A binder for this site on nitrogen regulatory protein P-II from Blautia faced a mixed chemical problem. Helices presented nonpolar side chains interspersed with charged ones, while neighboring loops offered methionines, hydroxyl groups and backbone available for hydrogen bonding. An antibody Fv had to cover the greasy patches without leaving polar groups buried and unpaired.

Target sequence: MKEIIAIIRPSMVEDTKKALEAVGLPAFTGRKVVGRGKAAVNITQSNLTMVKSDMVPKRMFIIAVKDEDVDKVIHAVTLVNSTGMPGDGRIFVLPITDTYRISAGRKL

Starting Fv: VH: EVQLVESGAEVVKPGASVKMSCKASGYTFTYYLMHWIKQTPGQGLEWIGAIHPIIGLISYTQKFKVKATLTSDKSSSTAYMQLSSLTSEDSAVYFCARSPEGNRRLIAYWGQGTSVTVSS VL: DIVMTQSPASLTVSLGQRATISCRASKSIYKSDYNYLHWYQQRPGQPPKLLIYLASNLASGVPARFNGSGSGTDFTLNIHPVEEEDAATYYCQHDEVLKYTFGSGTKLEIK

Co-folded model of the target and the binder:
């Protein structure tokens, strides 16, 4: 099995969920994160003041899949999130040594 | 260089089926959606649907779900569209098209079009 | 579903003048910091050619006399100065993931 970590724009979450559902791989764990790029970006604060920040809001998807399904996930996420503009995101693919189902208490 | 070469013009009778092809070269065929678009003479463009060869995703506009069938052959880098139960309303030019490298959703590279004429 | 309405259906413009083509979406298409609205040019006997993507970005090789603008529901393609080779039909197009909608087209003629 592989763990896929996709870091994407917060506004693309729903479209990414739909793409994963469409390829039959809807399961994921998500969380809000912040990312640091190569250069600071301008952020408008609540007082309407423009400031530079080196941390940008992102969403992280954690997806565990069989090796044979890795390409489906990569292409589904890329399909939605590839705009050619800065901030499209990044995908990491990591091996999973073992997995266990908590409800059954046994190895998968 | 990206190239999409569509099959030649078809003249067919009402009630028949036609299967057209789109042969791709100059890129990795399996990495991109292949779109199909209908153009009626004097009318606008209509998106028929798309197929993603590697993930097996197929999507159609509702109007075309029964009319059109999209397939692909990875070994020949060729996408196919079959139109069934043809009527005069199916007489059109049919394009295949795909996205550029940096935007997988944008339609940028188009074939030359396949003309279909349905006539008795 | 989002409907894309273009106006006018056709126009005739003198060489060197400004052509203005409008596209209206039935609801806002602004999403993820971008307007997912694209413009295509189709010369007679040719496939469509991408001119402008994400409302205002010129595609590769497109002359600066083409300008896209607008946001939300109302979008404009401007051509200034108009040249002979600009005689074509122009389409706007909205994209959603696996759902693509074209406008009805605007035919531009040069006199």
């Amino acid at each position: 099995m592989k763990e896929i970590i996709a870091i994407i724009r917060p506004s693309m979450v729903e479209d990414t969920k739909k793409a994963l559902e469409a390829v039959g791989l809807p399961a994921f764990t998500g969380r809000k994160v912040v990312g640091r790029g190569k250069a600071a970006v301008n952020i408008t604060q609540s007082n309407l003041t423009m400031v530079k920040s080196d941390m940008v809001p992102k969403r992280m998807f954690i997806i565990a899949v069989k090796d044979e399904d890795v390409d489906k996930v990569i292409h589904a996420v890329t399909l939605v999130n590839s705009t050619g503009m800065p901030g499209d995101g990044r995908i990491f693919v990591l091996p999973i040594t073992d997995t266990y189902r908590i409800s059954a208490g046994r190895k998968l | 260089e990206v190239q999409l070469v569509e099959s030649g013009a078809e003249v067919v009778k009402p009630g028949a089926s036609v299967k057209m092809s789109c042969k791709a070269s100059g890129y990795t065929f399996t990495y991109y959606l292949m779109h199909w678009i209908k153009q009626t003479p004097g009318q606008g463009l209509e998106w028929i649907g798309a197929i993603h060869p590697i993930i097996g995703l197929i999507s159609y506009t509702q109007k075309f779900k029964v009319k059109a069938t999209l397939t692909s052959d990875k070994s020949s880098s060729t996408a196919y569209m079959q139109l069934s139960s043809l009527t005069s309303e199916d007489s059109a030019v049919y394009f295949c098209a795909r996205s550029p490298e940096g935007n997988r959703r944008l339609i940028a590279y188009w074939g030359q079009g396949t003309s279909v004429t349905v006539s008795s | 579903d989002i409907v894309m309405t273009q106006s006018p259906a056709s126009l005739t413009v003198s060489l060197g003048q400004r052509a203005t083509i409008s596209c209206r979406a039935s609801k806002s298409i602004y999403k993820s910091d971008y307007n997912y609205l694209h413009w295509y040019q189709q010369r007679p006997g040719q496939p469509p050619k991408l001119l402008i993507y994400l409302a205002s970005n010129l595609a590769s090789g497109v002359p600066a006399r083409f300008n896209g603008s607008g946001s939300g529901t109302d979008f404009t393609l401007n051509i200034h100065p108009v040249e002979e080779e600009d005689a074509a039909t122009y389409y706007c197009q909205h994209d959603e993931v696996l759902k693509y909608t074209f406008g009805s087209g605007t035919k531009l003629e040069i006199k």

All structures and effects on binding were computed, and none was tested experimentally. Numbering runs sequentially along each chain. Binder residues are labeled heavy or light, and unlabeled residues belong to the target. Each candidate was built from and compared with the reference, the best design up to that point.

## Candidate 1: heavy Y31H

Heavy Y31, in CDR-H1, lay against the target's H75. The histidine variant showed essentially unchanged predicted binding, so the reference stayed. The new ring also rested on H75, suggesting that a smaller aromatic group could do the same job.

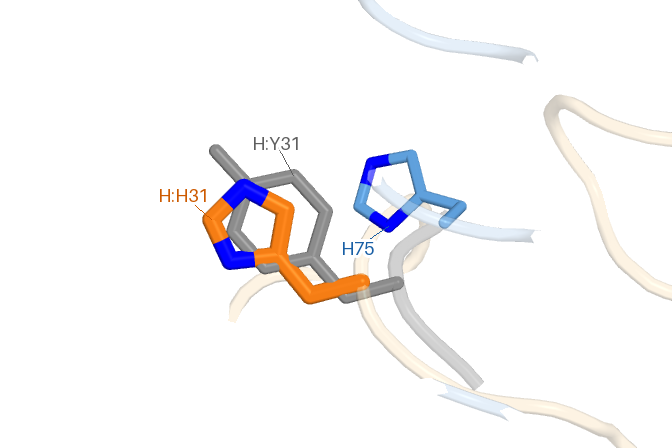
Heavy Y31H beside target H75, with the old side chain gray, the new one orange and target residues blue. Here and below, any dashes link polar atoms that lie close in one sampled model; only those that persist from model to model count as bonds in the text.

## Candidate 2: heavy R104F and light Y34R

Heavy R104, in CDR-H3, touched T78, L79 and S82 and shared a backbone hydrogen bond with S82. Light Y34, in CDR-L1, covered M85. Relative to the reference, modeled binding stayed about level, and the pair was dropped. Phenylalanine kept the same neighbors, whereas light R34 left M85 and sat near the like-charged R9. A gain could have masked a loss here.

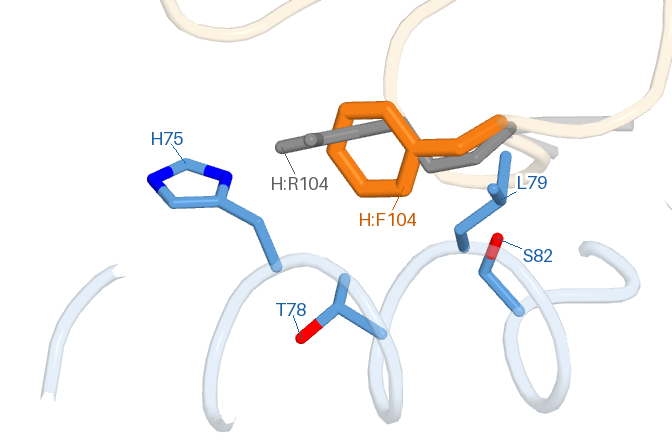
Heavy R104F with target H75, T78, L79 and S82.

## Candidate 3: heavy L33N and light Y36F

Heavy L33 leaned on L79, and light Y36 grazed M12 and T83. The takeaway was that predicted binding held steady, leaving the reference in place. Asparagine only brushed L79, and phenylalanine only M12. Light L98 now reached L79, perhaps making up for the departed leucine.

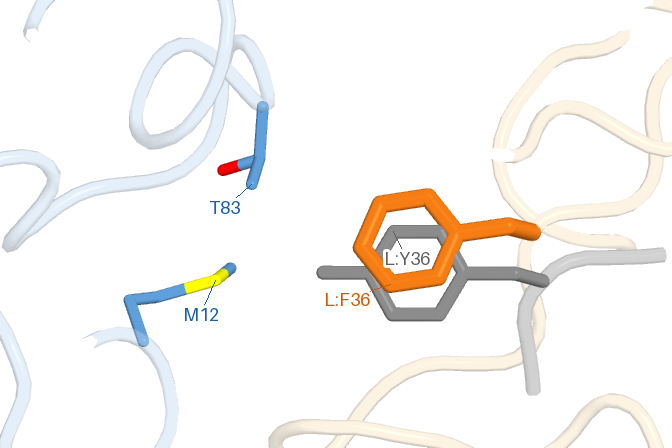
Light Y36F with target M12 and T83.

## Candidate 4: heavy R105M

Heavy R105 lay across L79 and V80 and hydrogen-bonded to the V80 backbone. Methionine weakened the modeled interaction and was not kept. It retained L79 but lost V80 altogether. Arginine probably suited this helix end because it combines a nonpolar stem with a hydrogen-bond donor, and methionine supplies only the former.

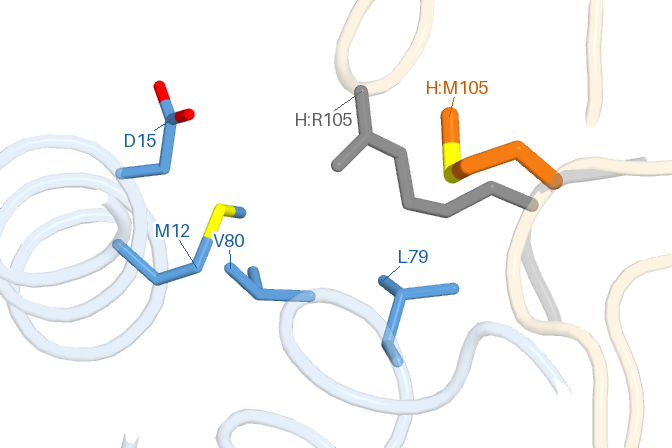
Heavy R105M with target M12, D15, L79 and V80.

## Candidate 5: heavy L33K

This change replaced the CDR-H1 leucine that touched L79. Given lysine there, the variant was expected to roughly equal the reference, which stood. Lysine still met L79, presumably through its hydrocarbon stem, so the position seemed to tolerate even a charge.

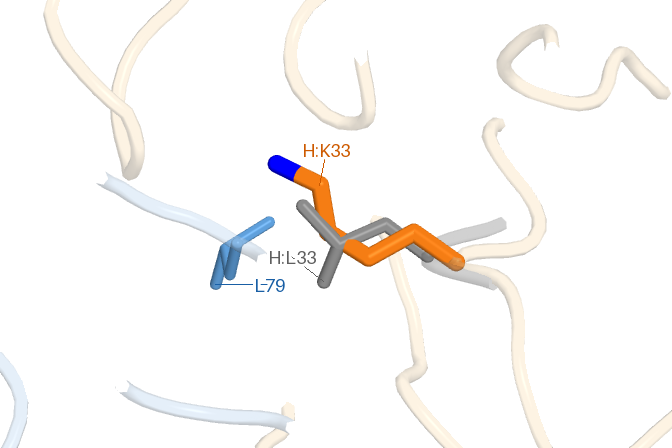
Heavy L33K with target L79.

## Candidate 6: heavy N103D

Heavy N103 rested on T83 and hydrogen-bonded to its backbone. The aspartate variant showed reduced predicted binding and was set aside. The side chain now hydrogen-bonded to H75 and touched T78 and L79, while heavy G102 lost its backbone bond to G84. Aspartate lacks asparagine's side-chain donor, which may explain why the hold on T83 gave way.

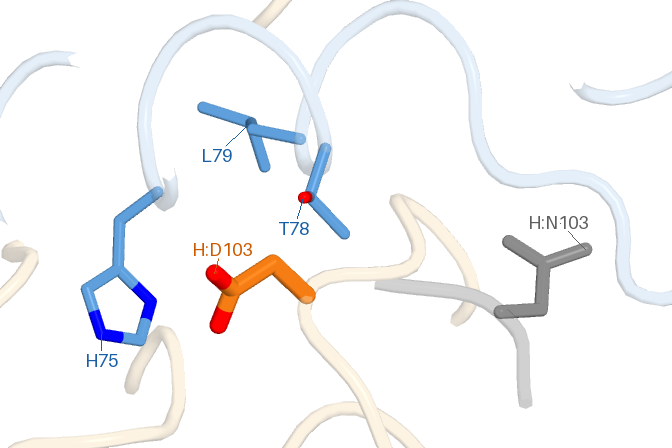
Heavy N103D with target H75, T78 and L79, the old binder laid onto the new pose.

## Candidate 7: light S32G

Light S32, in CDR-L1, hydrogen-bonded to S11 and touched M12. Relative to the reference, computed binding improved, and this candidate became the new reference. Glycine made only faint contact with S11, but light K31 settled against S11 and light Y36 against M12. Removing the side chain may have let its neighbors fit more closely, outweighing the lost hydrogen bond.

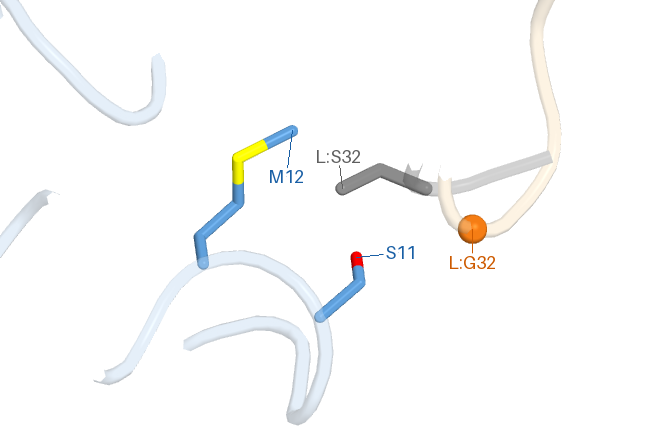
Light S32G with target S11 and M12.

## Candidate 8: heavy P100K and heavy G102D

In CDR-H3, heavy P100 had no lasting target contact, while the backbone of heavy G102 bonded to S82 and G84. Here predicted binding improved, and both changes joined the reference.

Lysine made no lasting contact either. Heavy D102 lay against G84 and formed backbone-to-backbone bonds with T83 and G84, while heavy R104 loosened its hold on S82 and heavy R105 lost its bond to V80. Replacing proline and glycine alters a loop's preferred shapes, which may have improved the backbone pairing, but neither change could be credited alone.

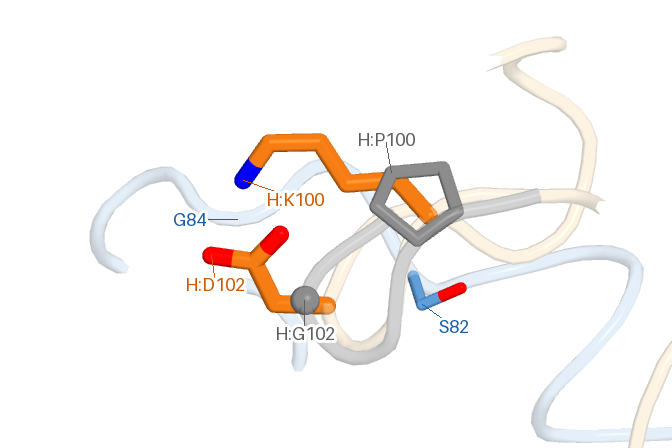
Heavy G102D and P100K with target S82 and G84.

## Candidate 9: heavy L57R and light K31G

Heavy L57, in CDR-H2, covered A22 and V23, and light K31 formed a salt bridge with D15. The pair greatly weakened the predicted interaction and was discarded. Neither new residue stayed in touch with the target, and heavy Y31 and I54 came off H75. Losing a nonpolar contact and a charge pair together probably unsettled the pose, though their shares of the damage remained unknown.

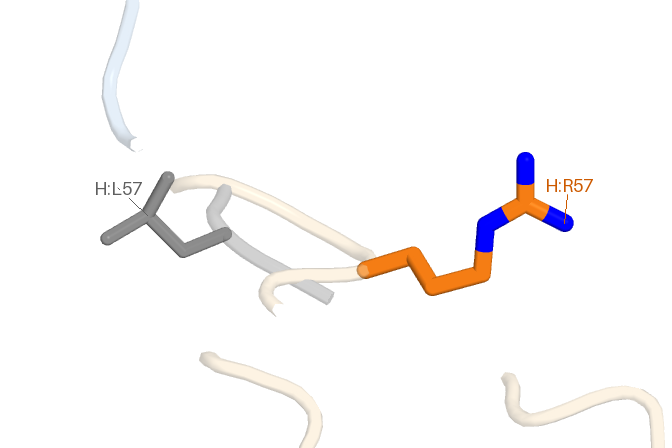
Heavy L57R, the old binder laid onto the new pose, with no target residue close enough to draw.

## Candidate 10: light G32F

Light G32 only skimmed R9 and S11. Given phenylalanine, the variant was expected to fall far short of the reference, so glycine stayed. The ring pressed against S11, and heavy I54, across the interface, lost D71. Since glycine had also outperformed serine, this position likely needed either minimal bulk or glycine's backbone freedom.

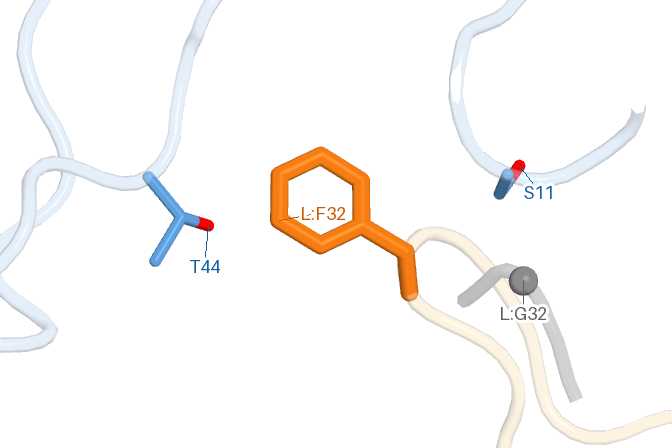
Light G32F with target S11 and T44.

## Candidate 11: heavy L57V and heavy N103L

Heavy L57 touched A22 and V23, and heavy N103 bonded to the T83 backbone. The double variant showed reduced modeled binding and was not retained. The shorter valine no longer reached the target, and leucine touched T83 without hydrogen-bonding to it. Either loss could have mattered, although the second echoed heavy N103D.

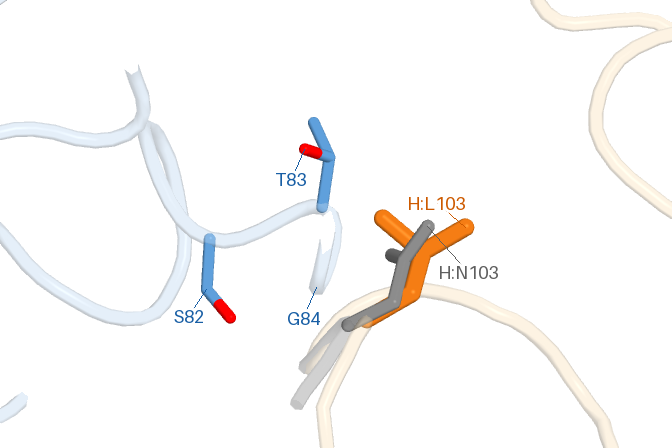
Heavy N103L with target S82, T83 and G84.

## Candidate 12: light V97N

Light V97, in CDR-L3, sat against D15 and V80. With asparagine, predicted binding remained much the same, as did the reference. The new side chain merely grazed D15, but heavy R105 took up contact with V80 and bonded to the L79 and V80 backbones, possibly compensating.

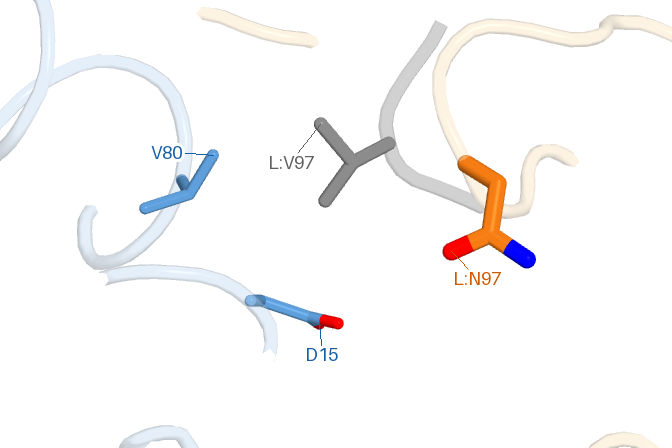
Light V97N with target D15 and V80.

## Candidate 13: heavy R104Y

Heavy R104 lay along T78 and L79, its backbone bonded to S82. The takeaway for tyrosine was that computed binding deteriorated, so arginine stayed. Tyrosine preserved those contacts, though heavy D102 lost its backbone bond to T83. The contacts did not clearly explain the decline, and ring bulk alone was a doubtful cause, since phenylalanine had been tolerated in candidate 2.

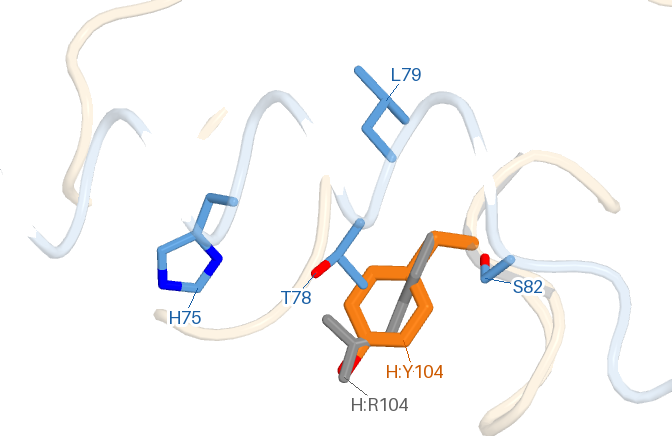
Heavy R104Y with target H75, T78, L79 and S82.

## Candidate 14: light L54R

Light L54, in CDR-L2, rested against M85. Arginine sharply weakened the modeled interaction and was rejected. It made only glancing contact with T83 and M85, while heavy Y31 and I54 slipped off H75. A long, charged side chain was probably a poor partner for the nonpolar methionine, and the mismatch seemed to disturb the wider interface.

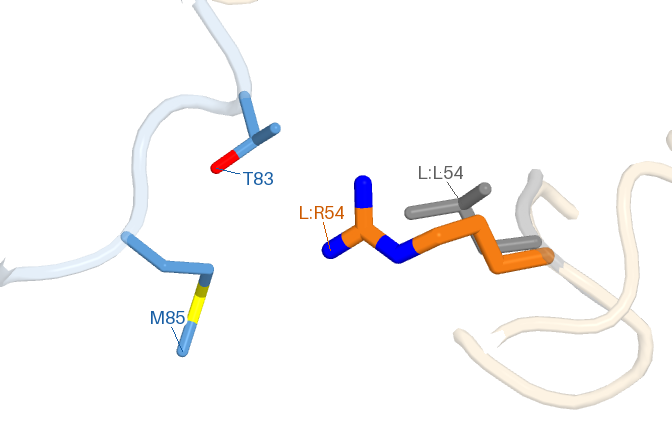
Light L54R with target T83 and M85, the old binder laid onto the new pose.

## Candidate 15: heavy L33G

Heavy L33 still touched L79. Without its side chain, the variant was expected to about match the reference, which was retained. Glycine made no lasting contact, but heavy H52 and I55 now met L79. Asparagine and lysine had also been tolerated, suggesting that other residues could cover L79 well enough.

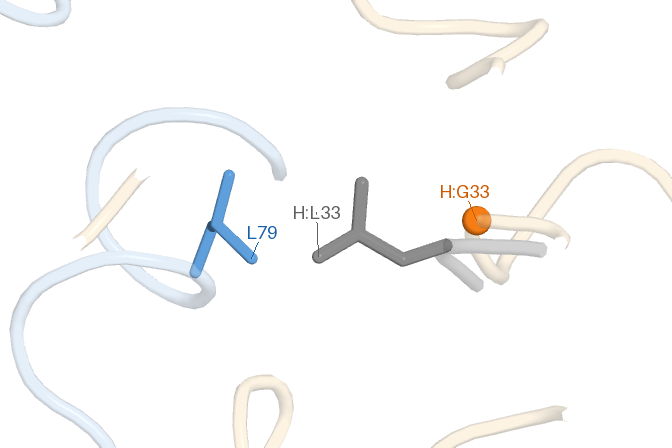
Heavy L33G with target L79.

## Candidate 16: heavy I55M and light L54M

Heavy I55, in CDR-H2, touched V23 and H75, and light L54 touched M85. This variant showed little difference in predicted binding and was not carried forward. Heavy M55 extended its contacts to A76 and L79, while light M54 traded M85 for T83. Both positions stayed nonpolar, which may explain the tolerance, but broader contact brought no net benefit.

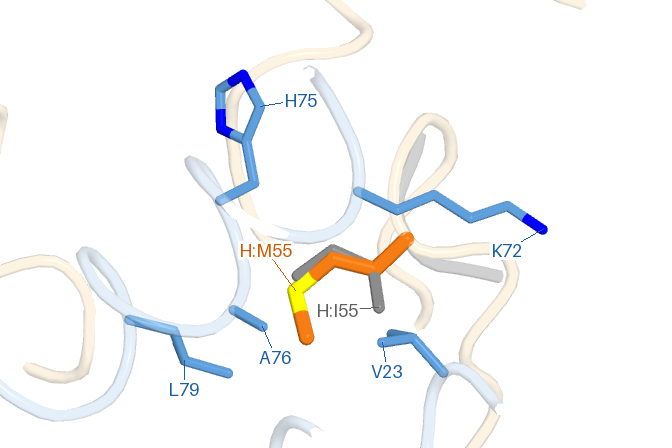
Heavy I55M with target V23, K72, H75, A76 and L79.

## Candidate 17: heavy Y31I and heavy R104L

Heavy Y31 lay on H75, and heavy R104 on T78 and L79. Relative to the reference, predicted binding deteriorated, and the pair was dropped. Isoleucine scarcely reached H75, which heavy I54 also lost. Leucine kept arginine's contacts, but heavy D102 lost its bond to T83, as it had with heavy R104Y. Poorer cover of H75 or altered loop pairing could have been responsible.

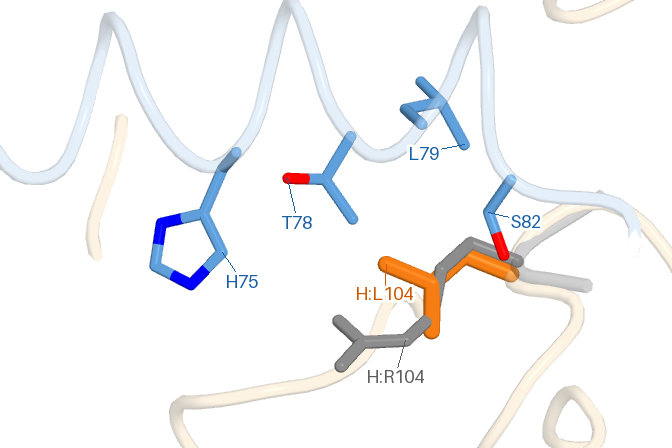
Heavy R104L with target H75, T78, L79 and S82.

## Candidate 18: heavy I54L and heavy I55L

Heavy I54 touched D71 and H75, and heavy I55 touched V23 and H75. With both as leucine, modeled binding improved, making this the reference. Heavy L54 kept the same partners, while heavy L55 added K72 and A76. Heavy R104 also gained a hydrogen bond to H75, and light N57 reached M85. Leucine branches farther from the backbone than isoleucine and may have fitted the helices better, although neither change was tested alone.

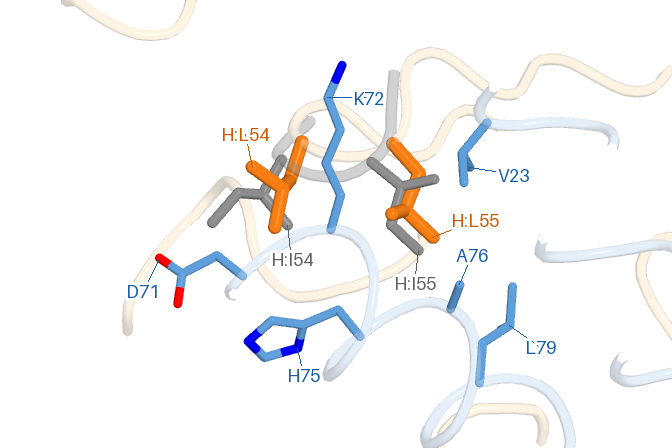
Heavy I55L and I54L with target V23, D71, K72, H75, A76 and L79.

## What the predictions favored

The best design overall was candidate 18, carrying light S32G and heavy P100K, G102D, I54L and I55L. It was predicted to bind far better than the start, with a confidently modeled interface.

Final Fv: VH: EVQLVESGAEVVKPGASVKMSCKASGYTFTYYLMHWIKQTPGQGLEWIGAIHPLLGLISYTQKFKVKATLTSDKSSSTAYMQLSSLTSEDSAVYFCARSKEDNRRLIAYWGQGTSVTVSS VL: DIVMTQSPASLTVSLGQRATISCRASKSIYKGDYNYLHWYQQRPGQPPKLLIYLASNLASGVPARFNGSGSGTDFTLNIHPVEEEDAATYYCQHDEVLKYTFGSGTKLEIK

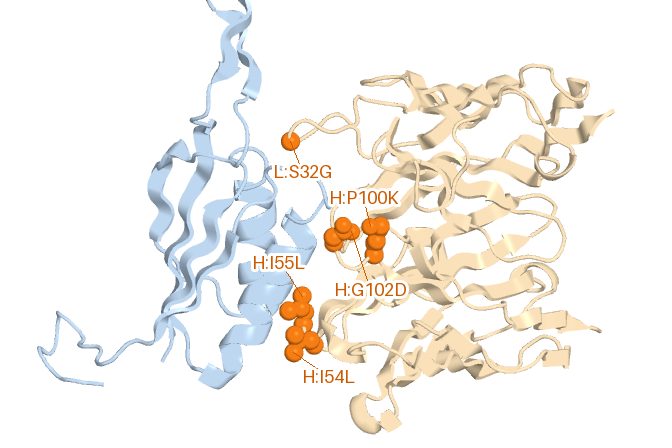
The whole final complex, with the target pale blue, the binder pale orange and side chains differing from the start as orange spheres.

On the helices, the predictions favored nonpolar cover: leucines at heavy 54, 55 and 57 over A22, V23 and the stretch from D71 to A76. A ring at heavy 31, tyrosine or histidine, maintained contact with H75. Arginine remained the preferred choice at heavy 104 and 105, where long side chains lay along L79.

The loop from S82 to G84 appeared to want hydrogen bonds, supplied by the backbones of heavy D102 and R104 and the amide of heavy N103. Heavy D102 was supported only together with K100. On the light chain, the models favored glycine at 32 beside S11 and a nonpolar residue at 54 near M85, and they retained light K31 opposite D15. Heavy 33 and light 97 offered room for variation.

The predictions argued against bulk at light 32, arginine at light 54, aspartate at heavy 103, tyrosine at heavy 104, methionine at heavy 105, and giving up heavy L57 and light K31 together.